The target is a No apical meristem-associated C-terminal domain-containing protein from Meloidogyne, and the sequence shown may be one domain of it.

Target: MEKALDHKLRNLKKRQQRLLQLKADNDSGEIKLDSKQIEALSKLDEIKLQIDSIEELQKLNVKQFKDYKKEMKAYERQRNKMDVGGS

Starting antibody, heavy-chain (HC) and light-chain (LC) variable domains, each numbered sequentially: VH: EVQLVQSGAEVKKPGESLKISCRGSGYTFTKRSIGWVRQMPGKGLEWMGIIWVEDSDIRYSPSFQGQVTISADKSINTAYLQWSSLKASDTAMYYCARIIILSEDGGFALAYWGQGTLVTVSS VL: DIQMTQSPSSLSASVGDRVTITCRASQSISNELNWYQQKPGKTPKLLIYAASTLKSGVPSRFSGSGSGTDFTLTISSLQPEDFATYYCQQNLDDEYSSFGQGTKVEIK

Here is the predicted structure of the unmutated complex.
């Protein structure tokens, strides 16, 4: 899951970067867009949304792992009080 | 006006290191890509690789992977091609070029070329 | 790897002739092909991109056609300044781009 999300994120970011360069060259007047390029640029908002969605999923995975670590530390403290008696 | 100005010709011996430069002007350097092309004496053009300057994403042609280092310095709008140990077979003209992107999926063209840097490696 | 094969390797033609240069890809590259001109001792110059789109400032006697594996550069009426070597380049993948071996055009 994590590797698949990283690969998808990298691919989306490269597509976004390519489209931003195409837009910049059009904005500067260096190229005129054809109909395929206009259609490609219309995807920028969708690509950004997909990137944002994957990054939110990655945040949730980090939070879940942090919560797991906290629970494990609490379990270890409780086990130590019962088994070793602390003294 | 878009310009790419490369460093001057180099005469080196085998085993020496070298770093040649390509300075871009007339456009937003950090928001574009620079490609490198080799032309050995009397031979055709060879694709070496590309750097996406903004995030320093470097993609080498398989023939050049491990043979050269492509890099850039955003603060001075300059791309570099570097050898740690030159060979006689590195004797060639080296061009940098600013890429225009034609599609979201990889289509590109080498629209603006530097004047070339001649590298001569001989004993 | 995608190999690009140009033909002919060289040709001689007279001013005013129609010149045709072909480029064949070892697998389909859609329309992802560029043409460059390099005059002796000079830097390469982009002529045509996306198989058929003429770069701004390039004379209209230059045209490109083709899709898939077979591509053609045509000079409708050769001029003395067109003496040069012409290269095709496939650009389907920015990591694995490659050039044809070149076609040298000489004026008789």
């Amino acid at each position: 899951m994590e590797k698949a999300l990283d690969h998808k994120l990298r691919n989306l970011k490269k597509r976004q970067q390519r489209l931003l360069q195409l837009k910049a060259d059009n904005d500067s007047g260096e190229i005129k867009l054809d109909s395929k390029q206009i259609e490609a640029l219309s995807k920028l908002d969708e690509i950004k949304l997909q990137i944002d969605s994957i990054e939110e999923l990655q945040k949730l995975n980090v939070k879940q792992f942090k919560d797991y670590k906290k629970e494990m530390k609490a379990y270890e403290r409780q086990r130590n009080k019962m088994d070793v008696g602390g003294s | 006006e878009v310009q790419l100005v490369q460093s001057g010709a180099e005469v080196k011996k085998p085993g020496e290191s070298l770093k040649i430069s390509c300075r871009g002007s007339g456009y937003t350097f950090t928001k574009r890509s620079i490609g490198w092309v080799r032309q050995m004496p009397g031979k055709g053009l060879e694709w070496m690789g590309i750097i996406w300057v903004e995030d320093s994403d470097i993609r080498y042609s398989p023939s050049f992977q491990g043979q050269v280092t492509i890099s850039a310095d955003k603060s001075i709008n300059t791309a570099y091609l570097q050898w740690s140990s030159l060979k006689a077979s590195d004797t060639a003209m080296y061009y940098c070029a600013r890429i225009i992107i034609l599609s979201e999926d990889g289509g590109f063209a080498l629209a603006y070329w530097g004047q070339g840097t001649l590298v001569t490696v001989s004993s | 790897d995608i190999q690009m094969t140009q033909s002919p390797s060289s040709l001689s033609a007279s001013v005013g002739d129609r010149v045709t240069i072909t480029c064949r890809a070892s697998q389909s590259i859609s329309n992802e092909l560029n043409w460059y001109q390099q005059k002796p001792g000079k830097t390469p110059k982009l002529l045509i991109y996306a198989a058929s789109t003429l770069k701004s400032g390039v004379p209209s006697r230059f045209s490109g056609s083709g899709s898939g594996t077979d591509f053609t550069l045509t000079i409708s009426s050769l001029q003395p300044e067109d003496f040069a070597t012409y290269y095709c380049q496939q650009n389907l993948d920015d990591e694995y781009s490659s050039f044809g071996q070149g076609t040298k055009v000489e004026i008789k």

Every structure and outcome below is computed: a structure prediction model's interface score, not a laboratory assay, decides how each variant is judged, and whether any of these antibodies really binds is unknown.

## HC Tyr112 to Ala

Tyr112 lies near the end of CDR-H3, where it makes only slight contact with target Glu30. The change to Ala removes the aromatic ring and its hydroxyl.

The variant is predicted to bind about as tightly as the baseline, which is kept. Ala112 has no lasting contact with the target, and HC Ser33 loses its hydrogen bond to Gln21. The original contact with Glu30 is probably too slight for its loss to matter much.

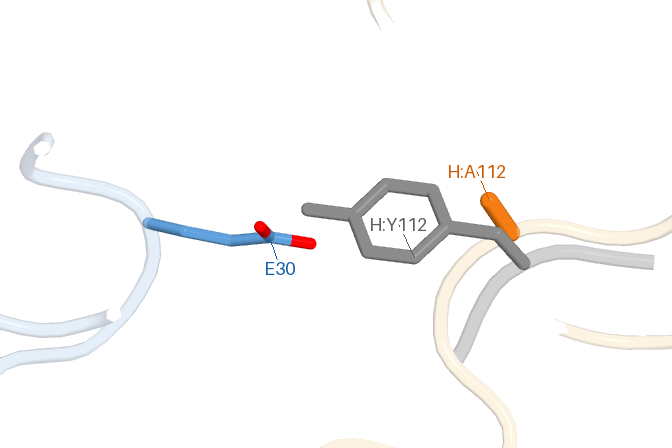
HC Tyr112 (gray) changed to Ala (orange), with target Glu30 in blue. Dashes in these pictures mark polar contacts in a single prediction; some don't hold up in repeat predictions, and the text doesn't count them.

## HC Ile100 to Lys

Ile100 sits in the middle of CDR-H3, lightly touching target Asp25 and Ile31. Lys replaces a greasy side chain with a long, positively charged one.

This change is predicted to destabilize the complex severely, so the baseline stands. The model finds no placement it trusts, leaving no new contacts to interpret. Although Asp25 could attract a positive charge, the loss of a hydrophobic side chain beside Ile31 may cost more.

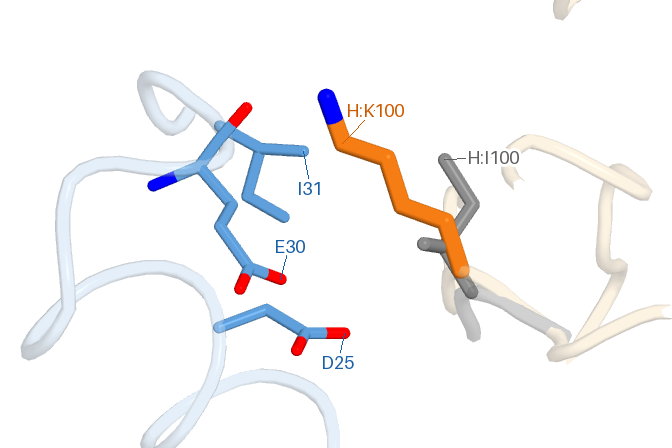
HC Ile100 to Lys, laid onto the earlier design's pose, with target Asp25, Glu30 and Ile31.

## HC Leu102 to Phe

Leu102, also in CDR-H3, hydrogen-bonds to target Gln37 through its backbone. Phe is still hydrophobic but brings a larger, flat ring.

The variant is a far poorer predicted binder, and the baseline is unchanged. Its pose is too uncertain to show whether the Gln37 bond survives. Since both side chains are hydrophobic, the added bulk is the likelier problem.

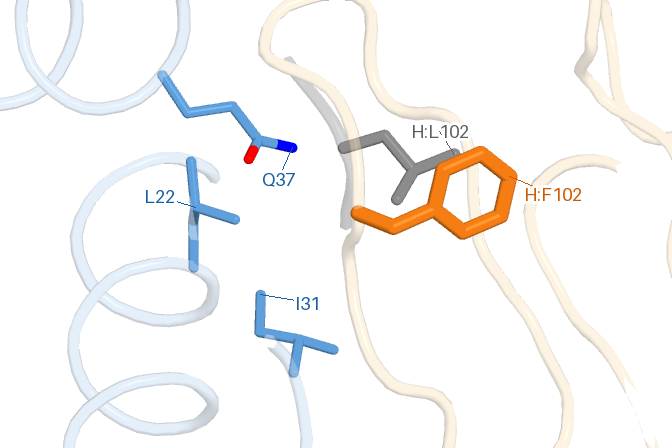
HC Leu102 to Phe, with target Leu22, Ile31 and Gln37.

## HC Ile100 to Asn

Here Ile100, with its light contacts to target Asp25 and Ile31, becomes Asn, which is polar but uncharged and shorter than Lys.

The model expects much weaker binding, and the change is not carried forward. Again no dependable arrangement emerges. As Lys and Asn both fare badly, the shared loss of hydrophobic character is a reasonable suspect, more so than charge alone.

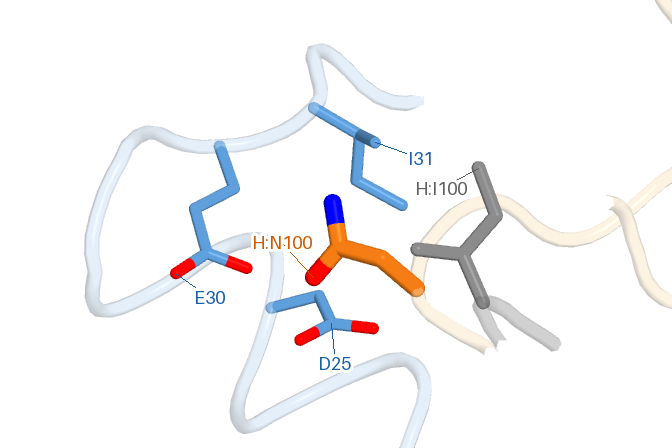
HC Ile100 to Asn, laid onto the earlier design's pose, with target Asp25, Glu30 and Ile31.

## HC Ile100 to Val and HC Gly106 to Asn

Two CDR-H3 residues change together. Ile100 becomes Val, which stays hydrophobic but is one carbon smaller. Gly106, which grazes target Arg18, becomes Asn and so gains a polar side chain.

Together they are predicted to weaken binding greatly, and the baseline is retained. Neither new residue can be placed with confidence. Val is the milder substitution, so Asn106 may contribute much of the harm, but the pair does not separate the two effects.

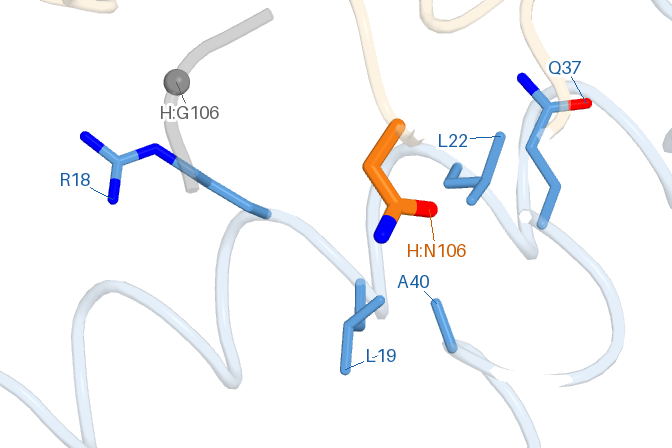
HC Gly106 to Asn, laid onto the earlier design's pose, with target Arg18, Leu19, Leu22, Gln37 and Ala40.

## HC Arg32 to Tyr and HC Arg59 to Ser

Arg32 in CDR-H1 forms a salt bridge with target Asp25. Arg59 in CDR-H2 lies close to target Lys14 and Arg18, which carry the same positive charge. Tyr and Ser are both uncharged, so one change gives up an attraction while the other relieves a repulsion.

The double variant is a much poorer predicted binder than the baseline, which remains in place. No trustworthy pose is available. Losing the attraction to Asp25 could explain the result, but Arg59 was not tested alone.

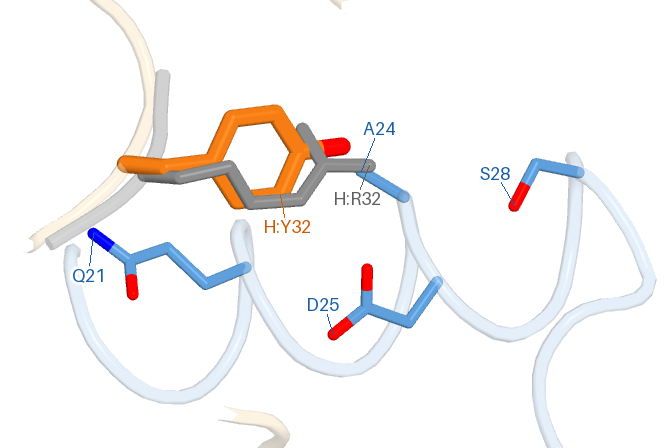
HC Arg32 to Tyr, laid onto the earlier design's pose, with target Gln21, Ala24, Asp25 and Ser28.

## HC Tyr112 to Leu

Tyr112, with its slight contact to target Glu30, now becomes Leu. The replacement is hydrophobic like Ala but considerably larger.

Leu is predicted to destabilize the complex strongly, and the baseline does not move. The predicted placement is unreliable. Because Ala is tolerated here, the missing hydroxyl is not a sufficient explanation; a bulky greasy group near charged Glu30 may be the difficulty.

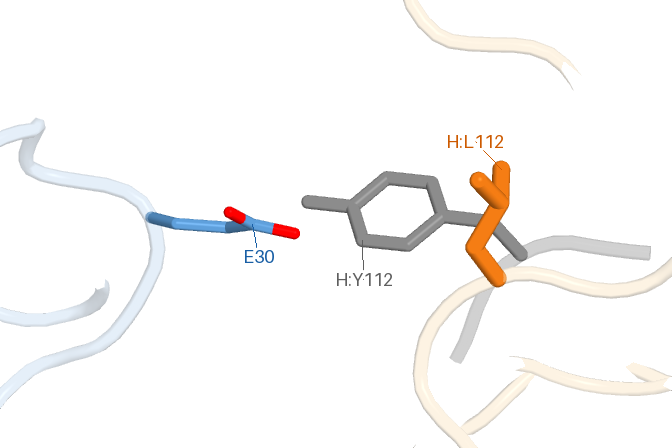
HC Tyr112 to Leu, with target Glu30.

## HC Asp105 to Tyr

Asp105 in CDR-H3 is negatively charged and only just reaches target Arg18. Tyr exchanges that charge for a large aromatic ring with a polar hydroxyl.

The variant is predicted to bind more tightly, and Tyr105 becomes part of the baseline. It hydrogen-bonds to target Arg15 and lies against the same residue. HC Arg59 also no longer sits close to Arg18, easing one like-charge contact. The ring probably offers Arg15 more surface than Asp offered Arg18.

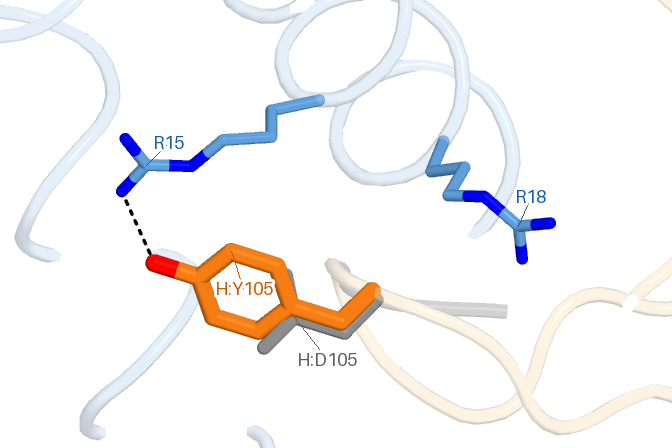
HC Asp105 to Tyr, with target Arg15 and Arg18.

## HC Ser103 to Arg and HC Gly106 to Leu

Ser103 and Gly106, both in CDR-H3, each make a slight contact with target Arg18. Arg103 would add a long positive side chain; Leu106 would add a bulky hydrophobic one where there was none.

Together the changes make a far poorer predicted binder, and neither is adopted. The model does not settle on a reliable pose. Repulsion between Arg103 and Arg18 is plausible, as is crowding at position 106, but this variant cannot apportion the blame.

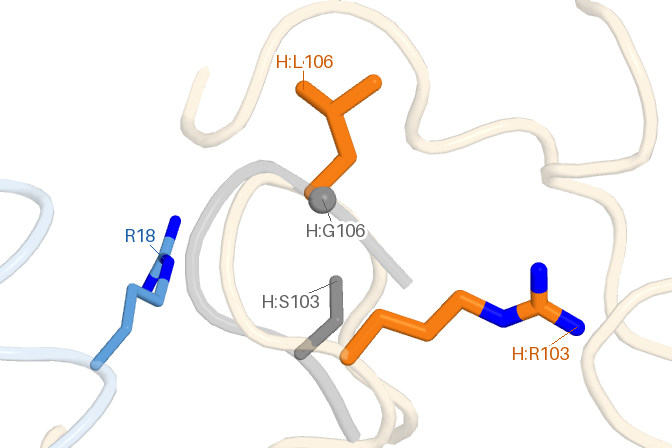
HC Ser103 to Arg and HC Gly106 to Leu, with target Arg18.

## HC Leu102 to Thr

Leu102 still holds target Gln37 by a backbone hydrogen bond. Thr is smaller than Leu and carries a hydroxyl.

Binding is predicted to be weaker, plainly though not drastically, so Leu102 stays. Thr102 keeps the backbone bond to Gln37, which shows that this bond alone does not secure the prediction. HC Glu104 gains packing against target Ala40, while HC Asp55 loses a hydrogen bond to Gln17. The smaller, more polar side chain likely suits this spot less well than Leu.

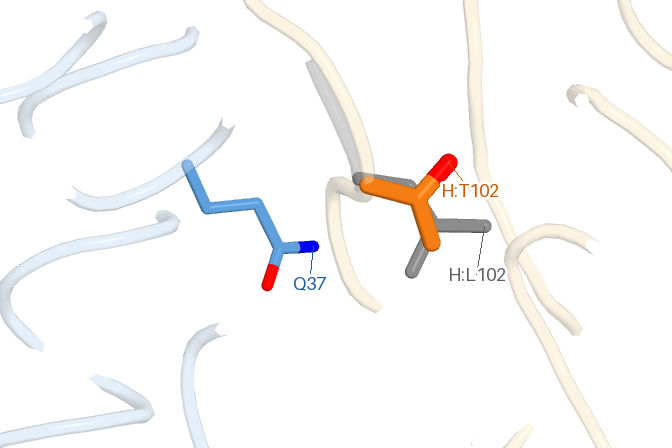
HC Leu102 to Thr, with target Gln37.

## HC Gly107 to Ala

Gly107 in CDR-H3 lightly touches target Arg18. Ala adds a single methyl group.

The change has almost no predicted effect, and the baseline keeps Gly107. Ala107 has no steady contact of its own. Around it, HC Ser33 loses its hydrogen bond to Gln21 and HC Asp55 its bond to Gln17, while HC Glu104 packs against Arg15 and LC Tyr49 against Ile31. These gains and losses may roughly cancel.

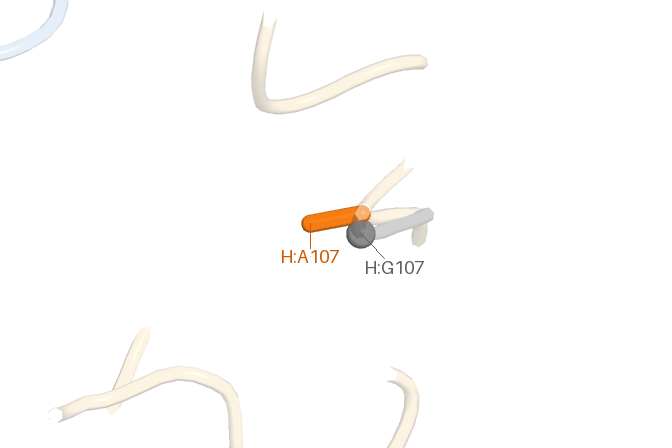
HC Gly107 to Ala, with no target residue close enough to be drawn.

## HC Gly106 to Pro

Gly106, which brushes target Arg18, is now changed on its own. Pro replaces the most flexible residue with a rigid one.

The variant is predicted to bind far more weakly, and Gly106 is retained. The pose is too doubtful to read contacts from. Pro's rigidity may prevent the loop from taking the shape that Gly allows.

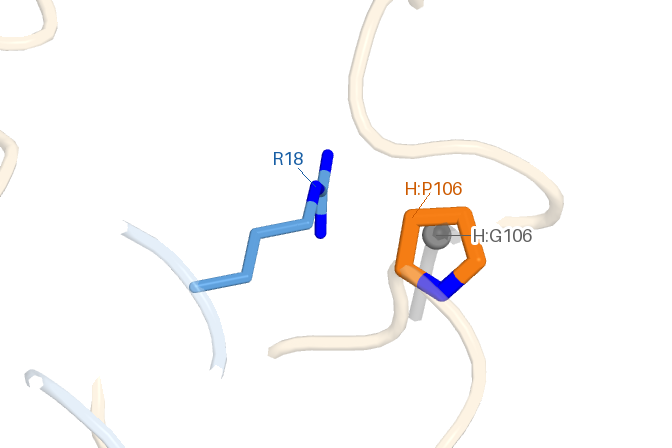
HC Gly106 to Pro, laid onto the earlier design's pose, with target Arg18.

## HC Lys31 to Phe and HC Ile101 to Leu

Lys31 in CDR-H1 makes a slight contact with target Gln21, and Phe would swap its charge for an aromatic ring. Ile101 in CDR-H3 packs against target Arg18 and Gln21; Leu has the same size but a different branching.

The pair is predicted to destabilize the complex severely, so the baseline stands. Phe31 has no lasting target contact. Leu101 keeps its packing and gains a backbone hydrogen bond to Gln37, while HC Leu102 loses its own. HC Ile99 also gains a backbone bond to Gln21, and HC Glu104 packs on Arg15 and Lys43. These contacts do not explain so large a loss, and the two changes cannot be separated.

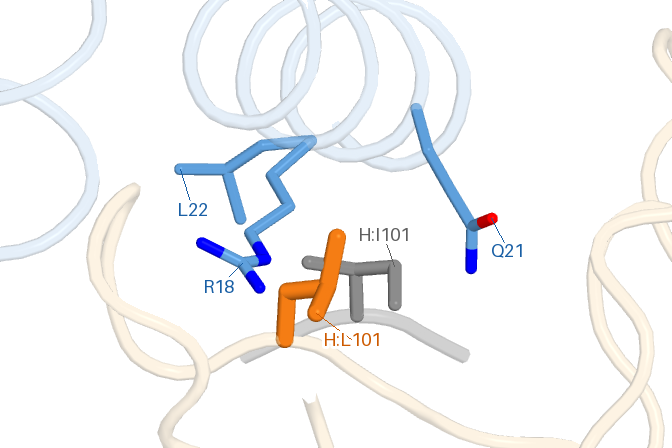
HC Ile101 to Leu, with target Arg18, Gln21 and Leu22.

## HC Trp52 to Phe

Trp52 in CDR-H2 spreads over target Lys14, Gln17, Arg18 and Gln21. Phe keeps an aromatic surface but is smaller.

Phe52 is a better predicted binder and joins the baseline. It packs on Lys14 and Gln17 only, yet HC Tyr112 now hydrogen-bonds to Glu30. The smaller ring may fit more comfortably among these long side chains, although the direct contacts alone would not have suggested a gain.

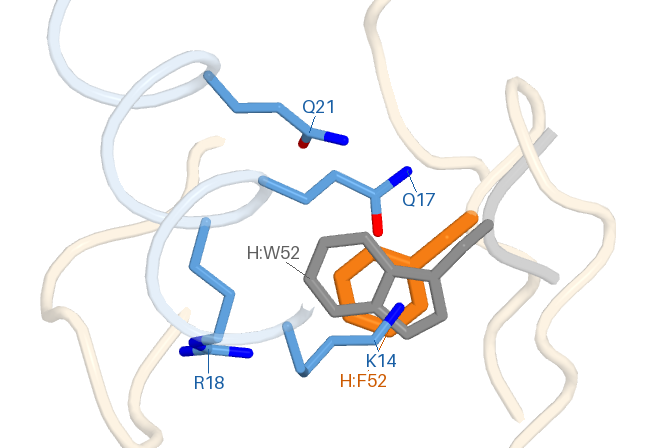
HC Trp52 to Phe, with target Lys14, Gln17, Arg18 and Gln21.

## HC Ser33 to Thr and HC Ser103 to Gly

Ser33 in CDR-H1 hydrogen-bonds to target Gln21, and Thr adds a methyl group while keeping the hydroxyl. Ser103 in CDR-H3 slightly touches target Arg18, and Gly removes its side chain.

Together they are predicted to stabilize the complex, and both enter the baseline. Thr33 retains the bond to Gln21, and Gly103 makes a backbone hydrogen bond to Arg18. HC Arg32 loses some packing against Asp25. The new Arg18 bond may help, but the gain belongs to the pair.

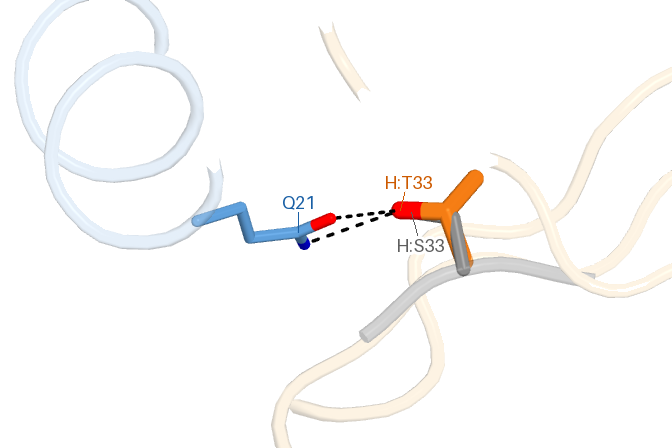
HC Ser33 to Thr, with target Gln21.

## HC Thr30 to Ala

Thr30 lies in CDR-H1 without a steady contact to the target. Ala removes its hydroxyl and shortens the side chain.

Predicted binding is essentially unchanged, and Thr30 remains. Ala30 touches nothing consistently either, as expected for a position outside the main contact surface.

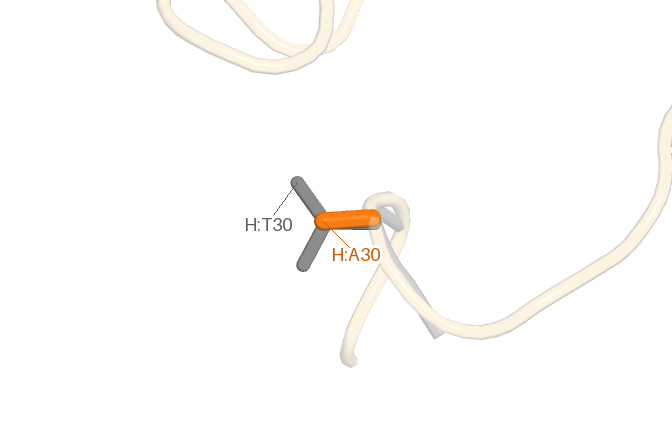
HC Thr30 to Ala, with no target residue close enough to be drawn.

## The best design and what the target favors

The best design carries HC Ser33 to Thr, Trp52 to Phe, Ser103 to Gly and Asp105 to Tyr, and is predicted to bind far more tightly than the starting antibody.

Final design: VH: EVQLVQSGAEVKKPGESLKISCRGSGYTFTKRTIGWVRQMPGKGLEWMGIIFVEDSDIRYSPSFQGQVTISADKSINTAYLQWSSLKASDTAMYYCARIIILGEYGGFALAYWGQGTLVTVSS VL: DIQMTQSPSSLSASVGDRVTITCRASQSISNELNWYQQKPGKTPKLLIYAASTLKSGVPSRFSGSGSGTDFTLTISSLQPEDFATYYCQQNLDDEYSSFGQGTKVEIK

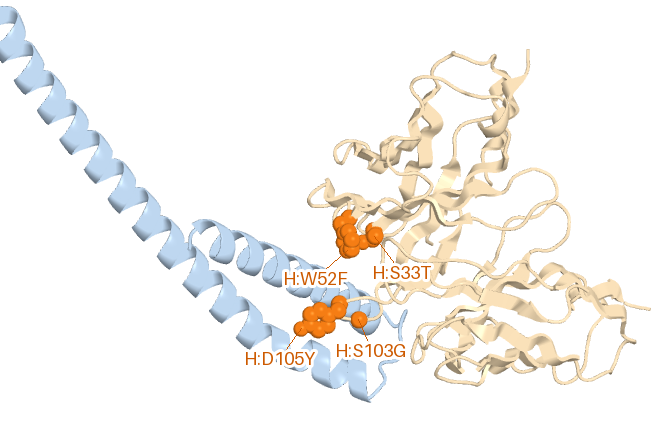
The whole final complex, with the target in pale blue, the binder in pale orange and the changed side chains as orange spheres.

The predictions favor a binder whose heavy chain matches the target's many charges. Acidic side chains suit its basic patch: HC Asp55 and Asp57 pair with Lys14, HC Glu104 with Arg15 and Lys43, and LC Asp94 with Arg18. Basic HC Arg32 and Arg98 answer Asp25, and Arg98 also reaches Glu30. Removing Arg32 looks risky, though it was tested only alongside a change at Arg59.

Aromatic groups help where they can lie against long side chains, as Tyr105 does on Arg15 and Phe52 on Lys14, Gln17 and Arg18. Bigger is not always better, since Phe is preferred to Trp at position 52. At position 112, Tyr can bond to Glu30; Ala is tolerated, but Leu is not favored.

Within CDR-H3, position 100 favors Ile over polar or charged residues, and position 102 favors Leu over both larger Phe and smaller, polar Thr. Gly106 is best left alone: Pro is strongly disfavored by itself, and Asn and Leu appear only in poorly predicted pairs. Gly107, by contrast, tolerates Ala. Thr33 and Gly103 are favored together, with their separate shares unknown. Extra positive charge facing Lys14, Arg15 and Arg18 is best avoided as a precaution, although the one variant that added it also changed Gly106.